Designing a helical minibinder for a Lactobacillus nitroreductase domain-containing protein

The site on this nitroreductase domain-containing protein from Lactobacillus is chemically mixed. Alanine, proline and larger hydrophobic side chains lie among acidic residues, polar groups and exposed backbone. A binder has to cover the nonpolar surface while leaving the polar groups with suitable partners. All structures here are modelled, and every effect on binding is computed rather than measured.

Target sequence: MKFTKLLKSRKSIRTYTGKPADKKQVKKIIEAAELAPVACGLYENYQLTIINDPKLLKEIDQEAAMIFGDLESHPLYGVPTLILVSAKKQDEMAYASAGIIAHNMVLAAENKGLGACYLFGAAAALAAHPETVMKLDLPAGFMPVCGVGIGETEEELTIRDQKLDRIGINEI

Starting binder: QEELVRKAQEALERMRELQPYVKDDPEAKREFFRQAFLFLQYMRELQADAKASDWKLPVRLAREFRALLREAAQ

Computed backbone of the complex, before any changes:
């Protein structure tokens, strides 16, 4: 897909068939994450955790729903694959870098015709569930910052007529 | 590390003080969730520093936090 078409078509997909991305698709999405710029070029400060286990995904979904105060909600939107971005430091640079990593993964997934959604709140909610964090088997010093849900969707990714001029601009 | 525990505990104490007013006072509700956000930030840092053998404190703090959230939702 042309880059401009991708940007005009990208949206947060919140309905999924349940079919996960295959290994080749995930590999290309991971390559996109590795090509993101990170603070000071210190890529060793970041970790990706790929979660395909439906039981763990259900657990994370329910725990986030509890934190958000709506037990009937589904903060993971039924994604069949979650890729968590964890960082060794918990500062502004790590959050900014993790966001760039995550958005590269969103673009790569949707460029391949997959649905994707950026997930900050659900990843942040894991801080309230150390029992679940222990199941992620992260290296020492790492904690989740954000994530990306990905998977097969029947939603159409077409050019959207989006309103521009919503960000204030001043020229010096 | 002990500063992070103190800050997390202070956020919990503020949440506990505000919890009875969350339903009826919009200002108390806003401050309660502001403190909840701070707690989660401190918990991320605390868990990043935790050794594999000492998860008891983060688990205890997280249980108290979750209880406060459940009570505020009632």
């Amino acid at each position: 897909m042309k880059f401009t078409k991708l940007l005009k078509s990208r949206k947060s997909i919140r309905t999924y068939t349940g079919k996960p991305a295959d290994k080749k698709q995930v590999k290309k999405i991971i390559e996109a994450a590795e090509l993101a710029p990170v603070a000071c070029g210190l890529y060793e400060n970041y970790q990706l955790t790929i979660i395909n286990d439906p039981k763990l995904l259900k657990e994370i979904d329910q725990e986030a729903a509890m934190i958000f105060g709506d037990l009937e909600s589904h903060p993971l939107y039924g994604v069949p694959t979650l890729i968590l971005v964890s960082a060794k430091k918990q500062d502004e640079m790590a959050y900014a870098s993790a966001g760039i990593i995550a958005h590269n993964m969103v673009l790569a997934a949707e460029n391949k015709g997959l649905g994707a959604c950026y997930l900050f709140g659900a990843a942040a909610a894991l801080a309230a569930h150390p029992e679940t964090v222990m199941k992620l088997d992260l290296p020492a010093g790492f904690m989740p910052v954000c994530g990306v849900g990905i998977g097969e969707t029947e939603e159409e990714l077409t050019i959207r007529d989006q309103k521009l001029d919503r960000i204030g601009i001043n020229e010096i | 590390q002990e500063e992070l525990v103190r800050k997390a505990q202070e956020a919990l104490e503020r949440m506990r003080e505000l919890q009875p007013y969350v339903k009826d006072d919009p200002e108390a509700k806003r401050e309660f969730f502001r403190q909840a956000f701070l707690f989660l930030q401190y918990m991320r840092e605390l868990q990043a520093d935790a050794k594999a053998s000492d998860w008891k404190l983060p688990v205890r703090l997280a249980r108290e936090f979750r209880a406060l959230l459940r009570e505020a939702a009632q």

The binder meets the target with helices 2 and 3. It spans the target's M66 to L71 stretch, the helical surface from A124 to M134, and a more polar edge at Q90 and Y95, near M143. Mutations are always in the binder. Each variant is made from, and compared with, the template, meaning the best design so far.

F37M/L40A raises predicted affinity and becomes the template. On helix 2, F37 had no steady contact, whereas M37 packs against the target's I67 and F68. A40 keeps the leucine's contact with target A128 but gives up A127. Binder F33 now reaches I67 and G69, and F39 reaches A128, although A62 and R66 lose some contacts. The smaller side chain at 40 may let the helix settle closer, but the two mutations cannot be separated here.

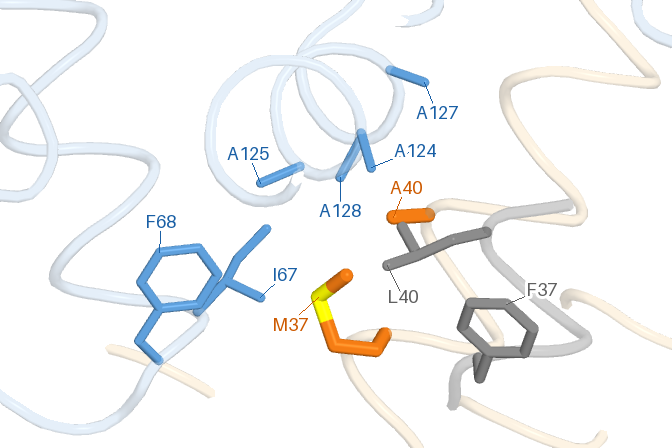
F37M and L40A near target I67, F68, A127 and A128, with old side chains gray, new ones orange and target residues blue. Each close-up shows one of several predicted models, with close polar atoms joined by dashes; the description keeps to bonds found in a majority of the models.

With A48R/F65K, predicted affinity is much lower, and the model cannot place the binder reliably. Binder A48 only grazed the target's Q90, G141 and M143, while F65 on helix 3 lay against I67 and A128. A lysine charge may be unwelcome on that nonpolar patch, or arginine may crowd the edge of the site.

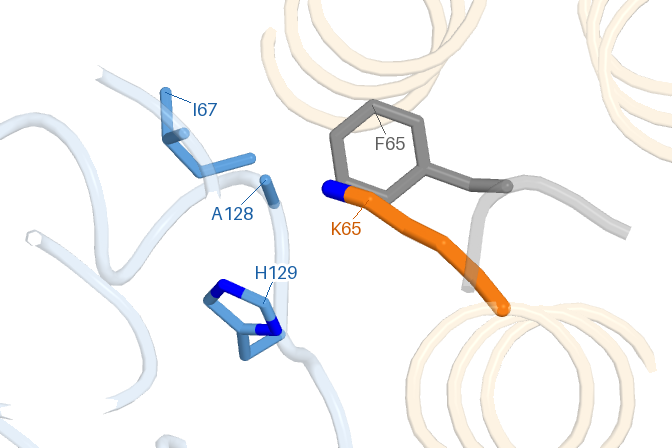
F65K beside target I67, A128 and H129.

A40L/A73V has lower predicted affinity. The restored leucine regains target A127, but binder F33 loses I67 and G69, and M37 loses I67. New contacts, including a backbone hydrogen bond from binder A48 to target G141, do not compensate. V73, at the end of helix 3, merely brushes G69 instead of L71. This fits the idea that bulk at 40 holds helix 2 away from I67.

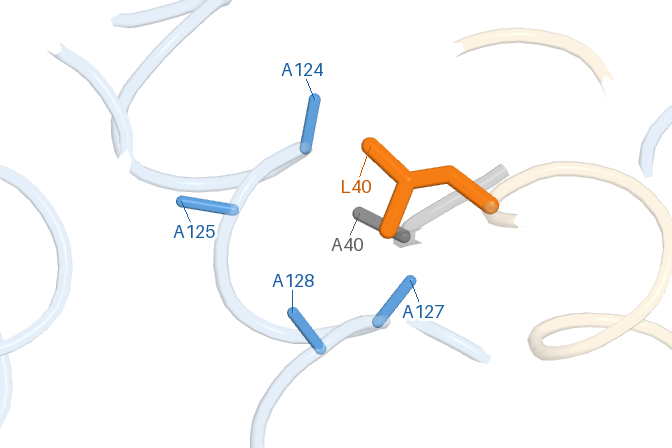
A40L beside target A124, A125, A127 and A128.

Predicted affinity falls sharply for F39N/R44I. Asparagine drops the contact that F39 made with target A128. R44 both packed against and hydrogen-bonded to target Y95. Isoleucine still touches Q90, A127 and M143, but its side chain cannot donate a hydrogen bond. Binder Q41 picks up bonds to Y95 and the Q90 backbone, yet F33 and M37 come away from I67.

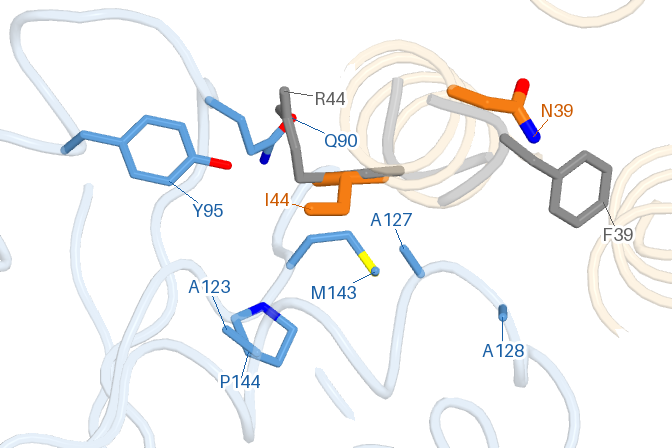
F39N and R44I with target Q90, Y95, A127, A128 and M143.

R44L/L69Y also gives much lower predicted affinity, with no dependable binding pose. Leucine, like isoleucine, lacks the polar tip that arginine offered target Y95. On helix 3, a larger, more polar ring replaces the leucine resting on target M66. Either could be responsible, though the loss of R44 is common to this variant and the previous one.

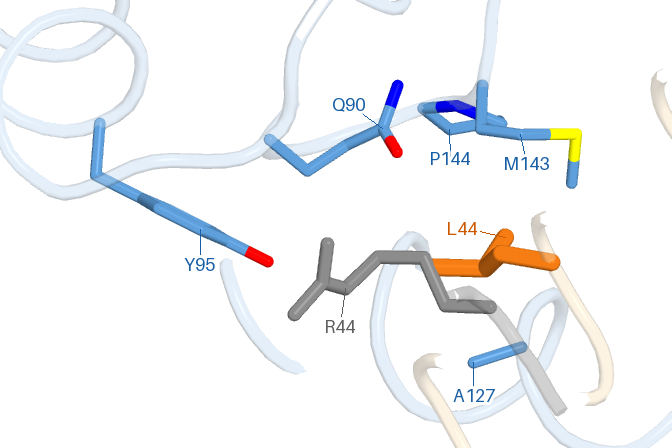
R44L among target Q90, Y95, A127 and M143.

For K29R/M43K/F65W, predicted affinity is far lower and the placement is uncertain. Binder K29 hardly reached target G69, so that conservative exchange seems the least likely cause. M43K puts a charge where methionine covered target A128 and P130, and F65W enlarges the ring next to I67 and A128. Both could disturb nonpolar packing.

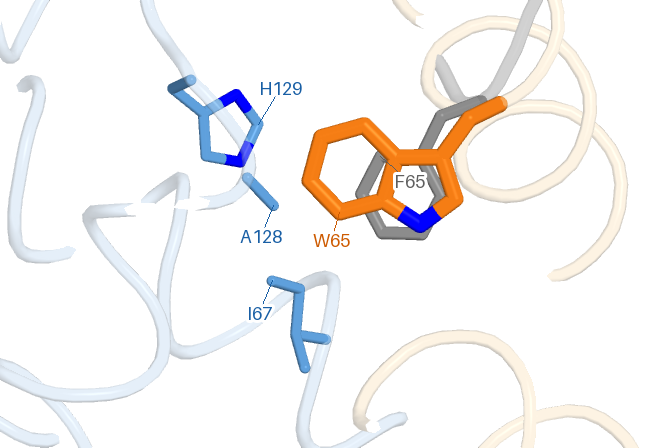
F65W near target I67, A128 and H129, with the variant laid onto the template's pose.

F33M/A40E/A62M lowers predicted affinity greatly, leaving no credible complex. Binder F33 had covered target I67, F68 and G69, while A40 sat against A128 and A62 against P130. Both alanines give way to long side chains that may not fit, and the glutamate also brings a charge to a nonpolar surface.

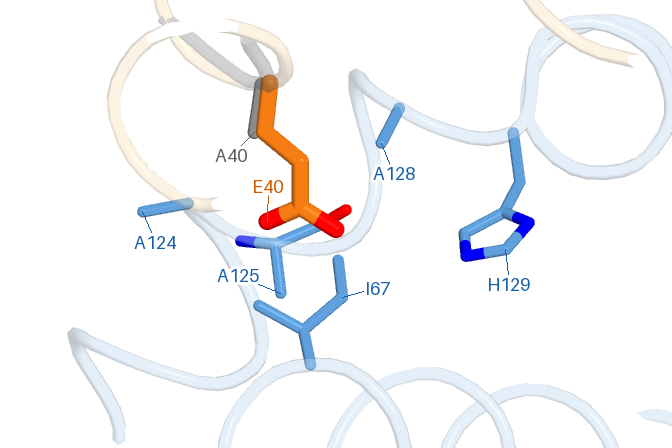
A40E near target I67, A124, A125 and A128, with the variant laid onto the template's pose.

Q1N/A73L has higher predicted affinity, and both mutations enter the template. Binder position 1 makes no steady contact as either residue. A73 scarcely touched target L71, but leucine packs against M66, G69 and L71. The gain probably comes from this added hydrophobic reach, which the shorter valine did not provide.

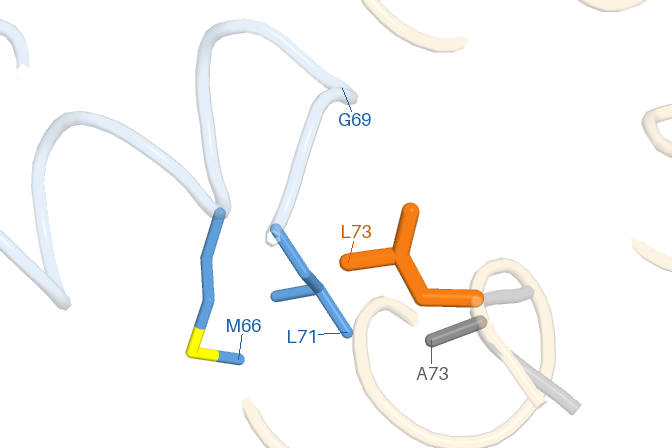
A73L with target M66, G69 and L71.

With L46F/V59F/R66T, predicted affinity drops steeply. Binder position 46 stays off the target. On helix 3, F59 keeps the valine's contacts with target P130 and E131 and adds M134. T66 touches target M66 but gives up the arginine's packing on H129 and its salt bridge to E131, although binder R63 now pairs with that glutamate. Binder R44 also loses Q90. Removing R66 is a plausible cause, but it is not isolated.

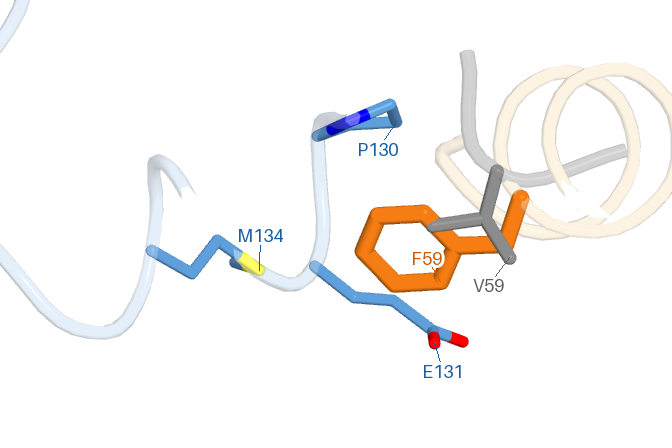
V59F beside target P130, E131 and M134.

A62R/L73F is much lower in predicted affinity, and no reliable pose emerges. Arginine is long and charged for the spot where binder A62 meets target P130. Phenylalanine may also fit less well than leucine among target M66, G69 and L71. Position 62 is suspect because it was enlarged in an earlier variant that fared similarly.

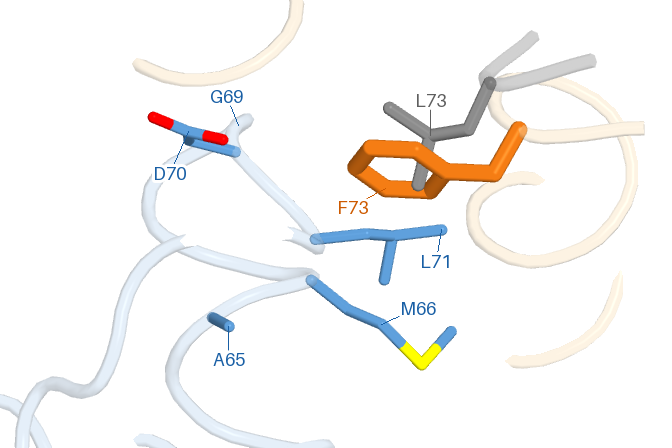
L73F near target M66, G69 and L71.

F33I/M37F leaves predicted affinity about the same, so the template stands. I33 only skims target I67, F68 and G69, which the phenylalanine had covered. F37 keeps I67 and adds F68, and binder K29 gains a hydrogen bond to the G69 backbone. These gains may offset the loss at 33. Methionine at 37 is evidently not the only workable choice.

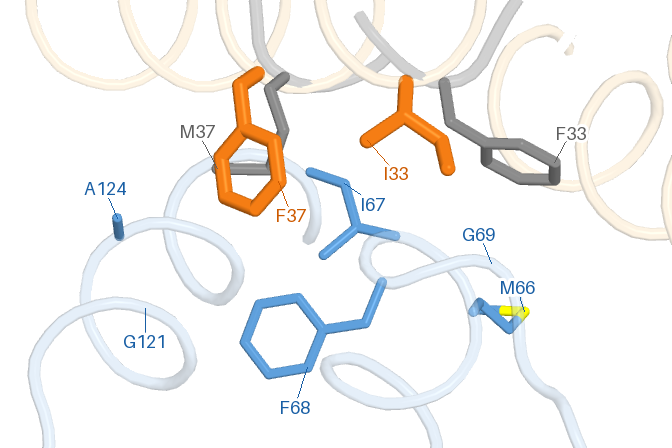
F33I and M37F near target I67, F68 and G69.

A36K/A62V brings a large fall in predicted affinity, without a trustworthy pose. Binder A36 on helix 2 packed against target I67, and A62 against P130. Lysine adds length and charge at one contact, and valine adds a branch that helices tolerate less well at the other. Both alanines may occupy tight spaces.

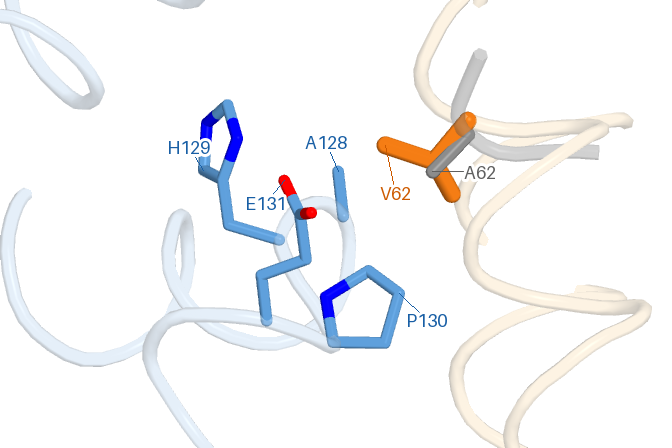
A62V beside target A128, H129, P130 and E131.

Predicted affinity is far lower for Q47D/F65Y, which the model cannot position with confidence. Binder Q47 on helix 2 hydrogen-bonded to the backbone of target A127 and packed against P130 and M143. Aspartate is shorter, charged and unable to donate a hydrogen bond to a backbone carbonyl. Tyrosine adds a hydroxyl near target I67 and A128, where it may lack a partner.

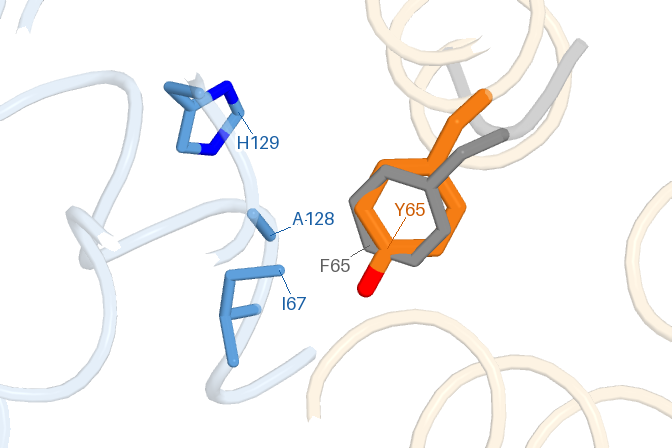
F65Y near target I67, A128 and H129.

F33N/Q47V likewise has much lower predicted affinity. N33 makes no steady contact with the target's I67 to G69 stretch. V47 packs against P130, V133 and M143 but cannot keep the hydrogen bond to A127. Binder A36 and M37 lose I67 as well, and F39 loses A128. Swapping polar and nonpolar character at these two positions appears to loosen much of helix 2.

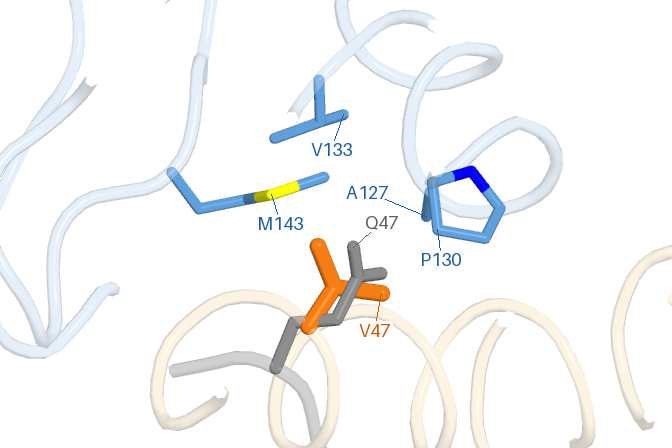
Q47V among target A127, P130, V133 and M143.

P58I/V59F/F65N raises predicted affinity and is carried forward as the template. I58 keeps the proline's contact with target P130 and supplies a backbone NH that may steady helix 3. F59 again extends to M134, while N65 only grazes I67 and A128. Binder M37 gains F68 and R44 gains packing on Y95, whereas F33 loses I67 and R66 stops packing on H129. No single mutation can be credited, but a ring at 65 is dispensable here, and F59 can be part of an improved design.

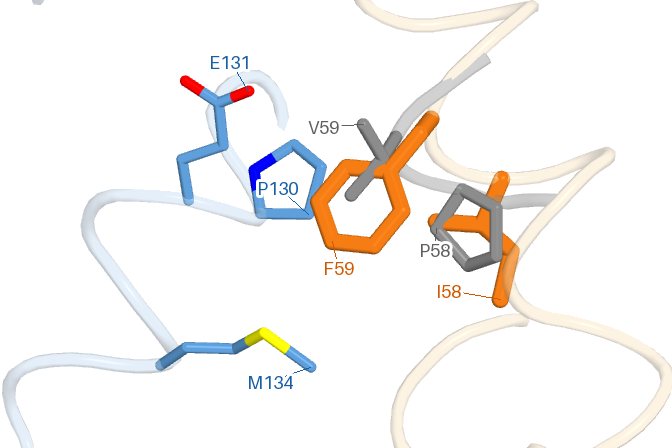
P58I and V59F beside target P130, E131 and M134.

With W55M/Q74S, predicted affinity is essentially unchanged and the template is kept. Methionine loses the contact that binder W55 made with target M134, and the terminal position 74 has no steady contact either way. The tryptophan contact seems to contribute little, perhaps because F59 also covers M134.

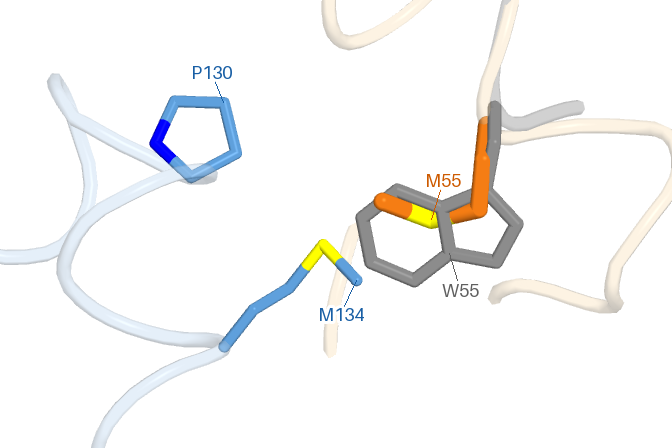
W55M near target P130 and M134.

M37F/R66P lowers predicted affinity sharply. F37 keeps target F68 and A124 but loses I67. In this template, binder R66 forms a salt bridge with target E63 and a hydrogen bond with H129. Proline makes neither, only brushes target M66, and is likely to distort helix 3. Since F37 was tolerated earlier, albeit alongside I33, the proline is the likelier cause.

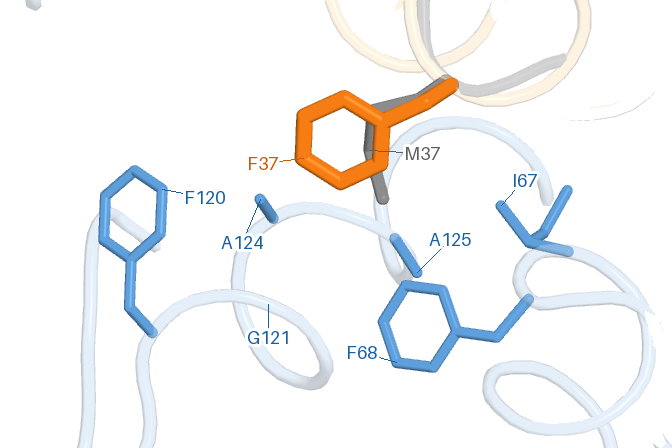
M37F among target I67, F68, G121 and A124.

A40V/L69E gives lower predicted affinity. V40 touches target I67 instead of A128, while binder M37 loses I67 and F68, and F39 loses A128. As with leucine, extra bulk at 40 seems to displace neighbouring contacts. E69 keeps target M66 and adds I67, but places a charge against these hydrophobic side chains, which may also cost something.

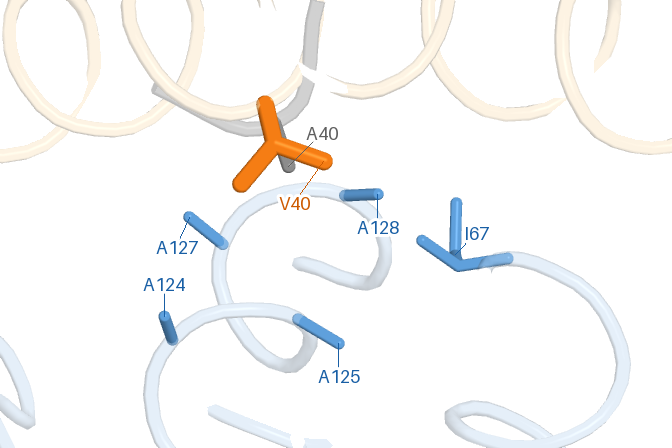
A40V near target I67, A124, A127 and A128.

The best design overall carries Q1N/F37M/L40A/P58I/V59F/F65N/A73L. Its predicted affinity is much higher than that of the starting binder, and its interface is modelled with confidence.

Final binder: NEELVRKAQEALERMRELQPYVKDDPEAKREFFRQAMLFAQYMRELQADAKASDWKLIFRLARENRALLREALQ

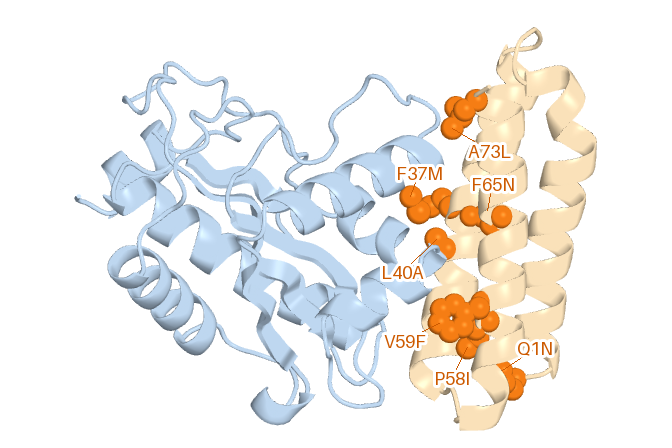
The whole final complex, with the target pale blue, the binder pale orange and side chains that differ from the start as orange spheres.

The predictions favor hydrophobic side chains across most of this site. Binder F33 and M37 cover the target's I67 to G69 stretch, F39 meets A128, and M43, I58 and F59 gather around P130, with F59 reaching M134. L69 rests on target M66, and L73 extends that contact to G69 and L71. Alanine is favored at binder positions 40 and 62, which face target A128 and P130, and possibly at 36.

The favored polar residues are long ones with specific partners. Binder R44 hydrogen-bonds to target Q90 and Y95, Q47 to the A127 backbone, and R66 to H129 while pairing with E63. Positions 55, 65 and 74 allow some freedom, although variants with lysine, tryptophan or tyrosine at 65 fare poorly. Because mutations always come in groups, these assignments are inferences. Taken together, the predictions argue against enlarging the close-packed alanines, putting charges on nonpolar patches, placing proline in the middle of helix 3, or giving up the polar contacts at 44, 47 and 66.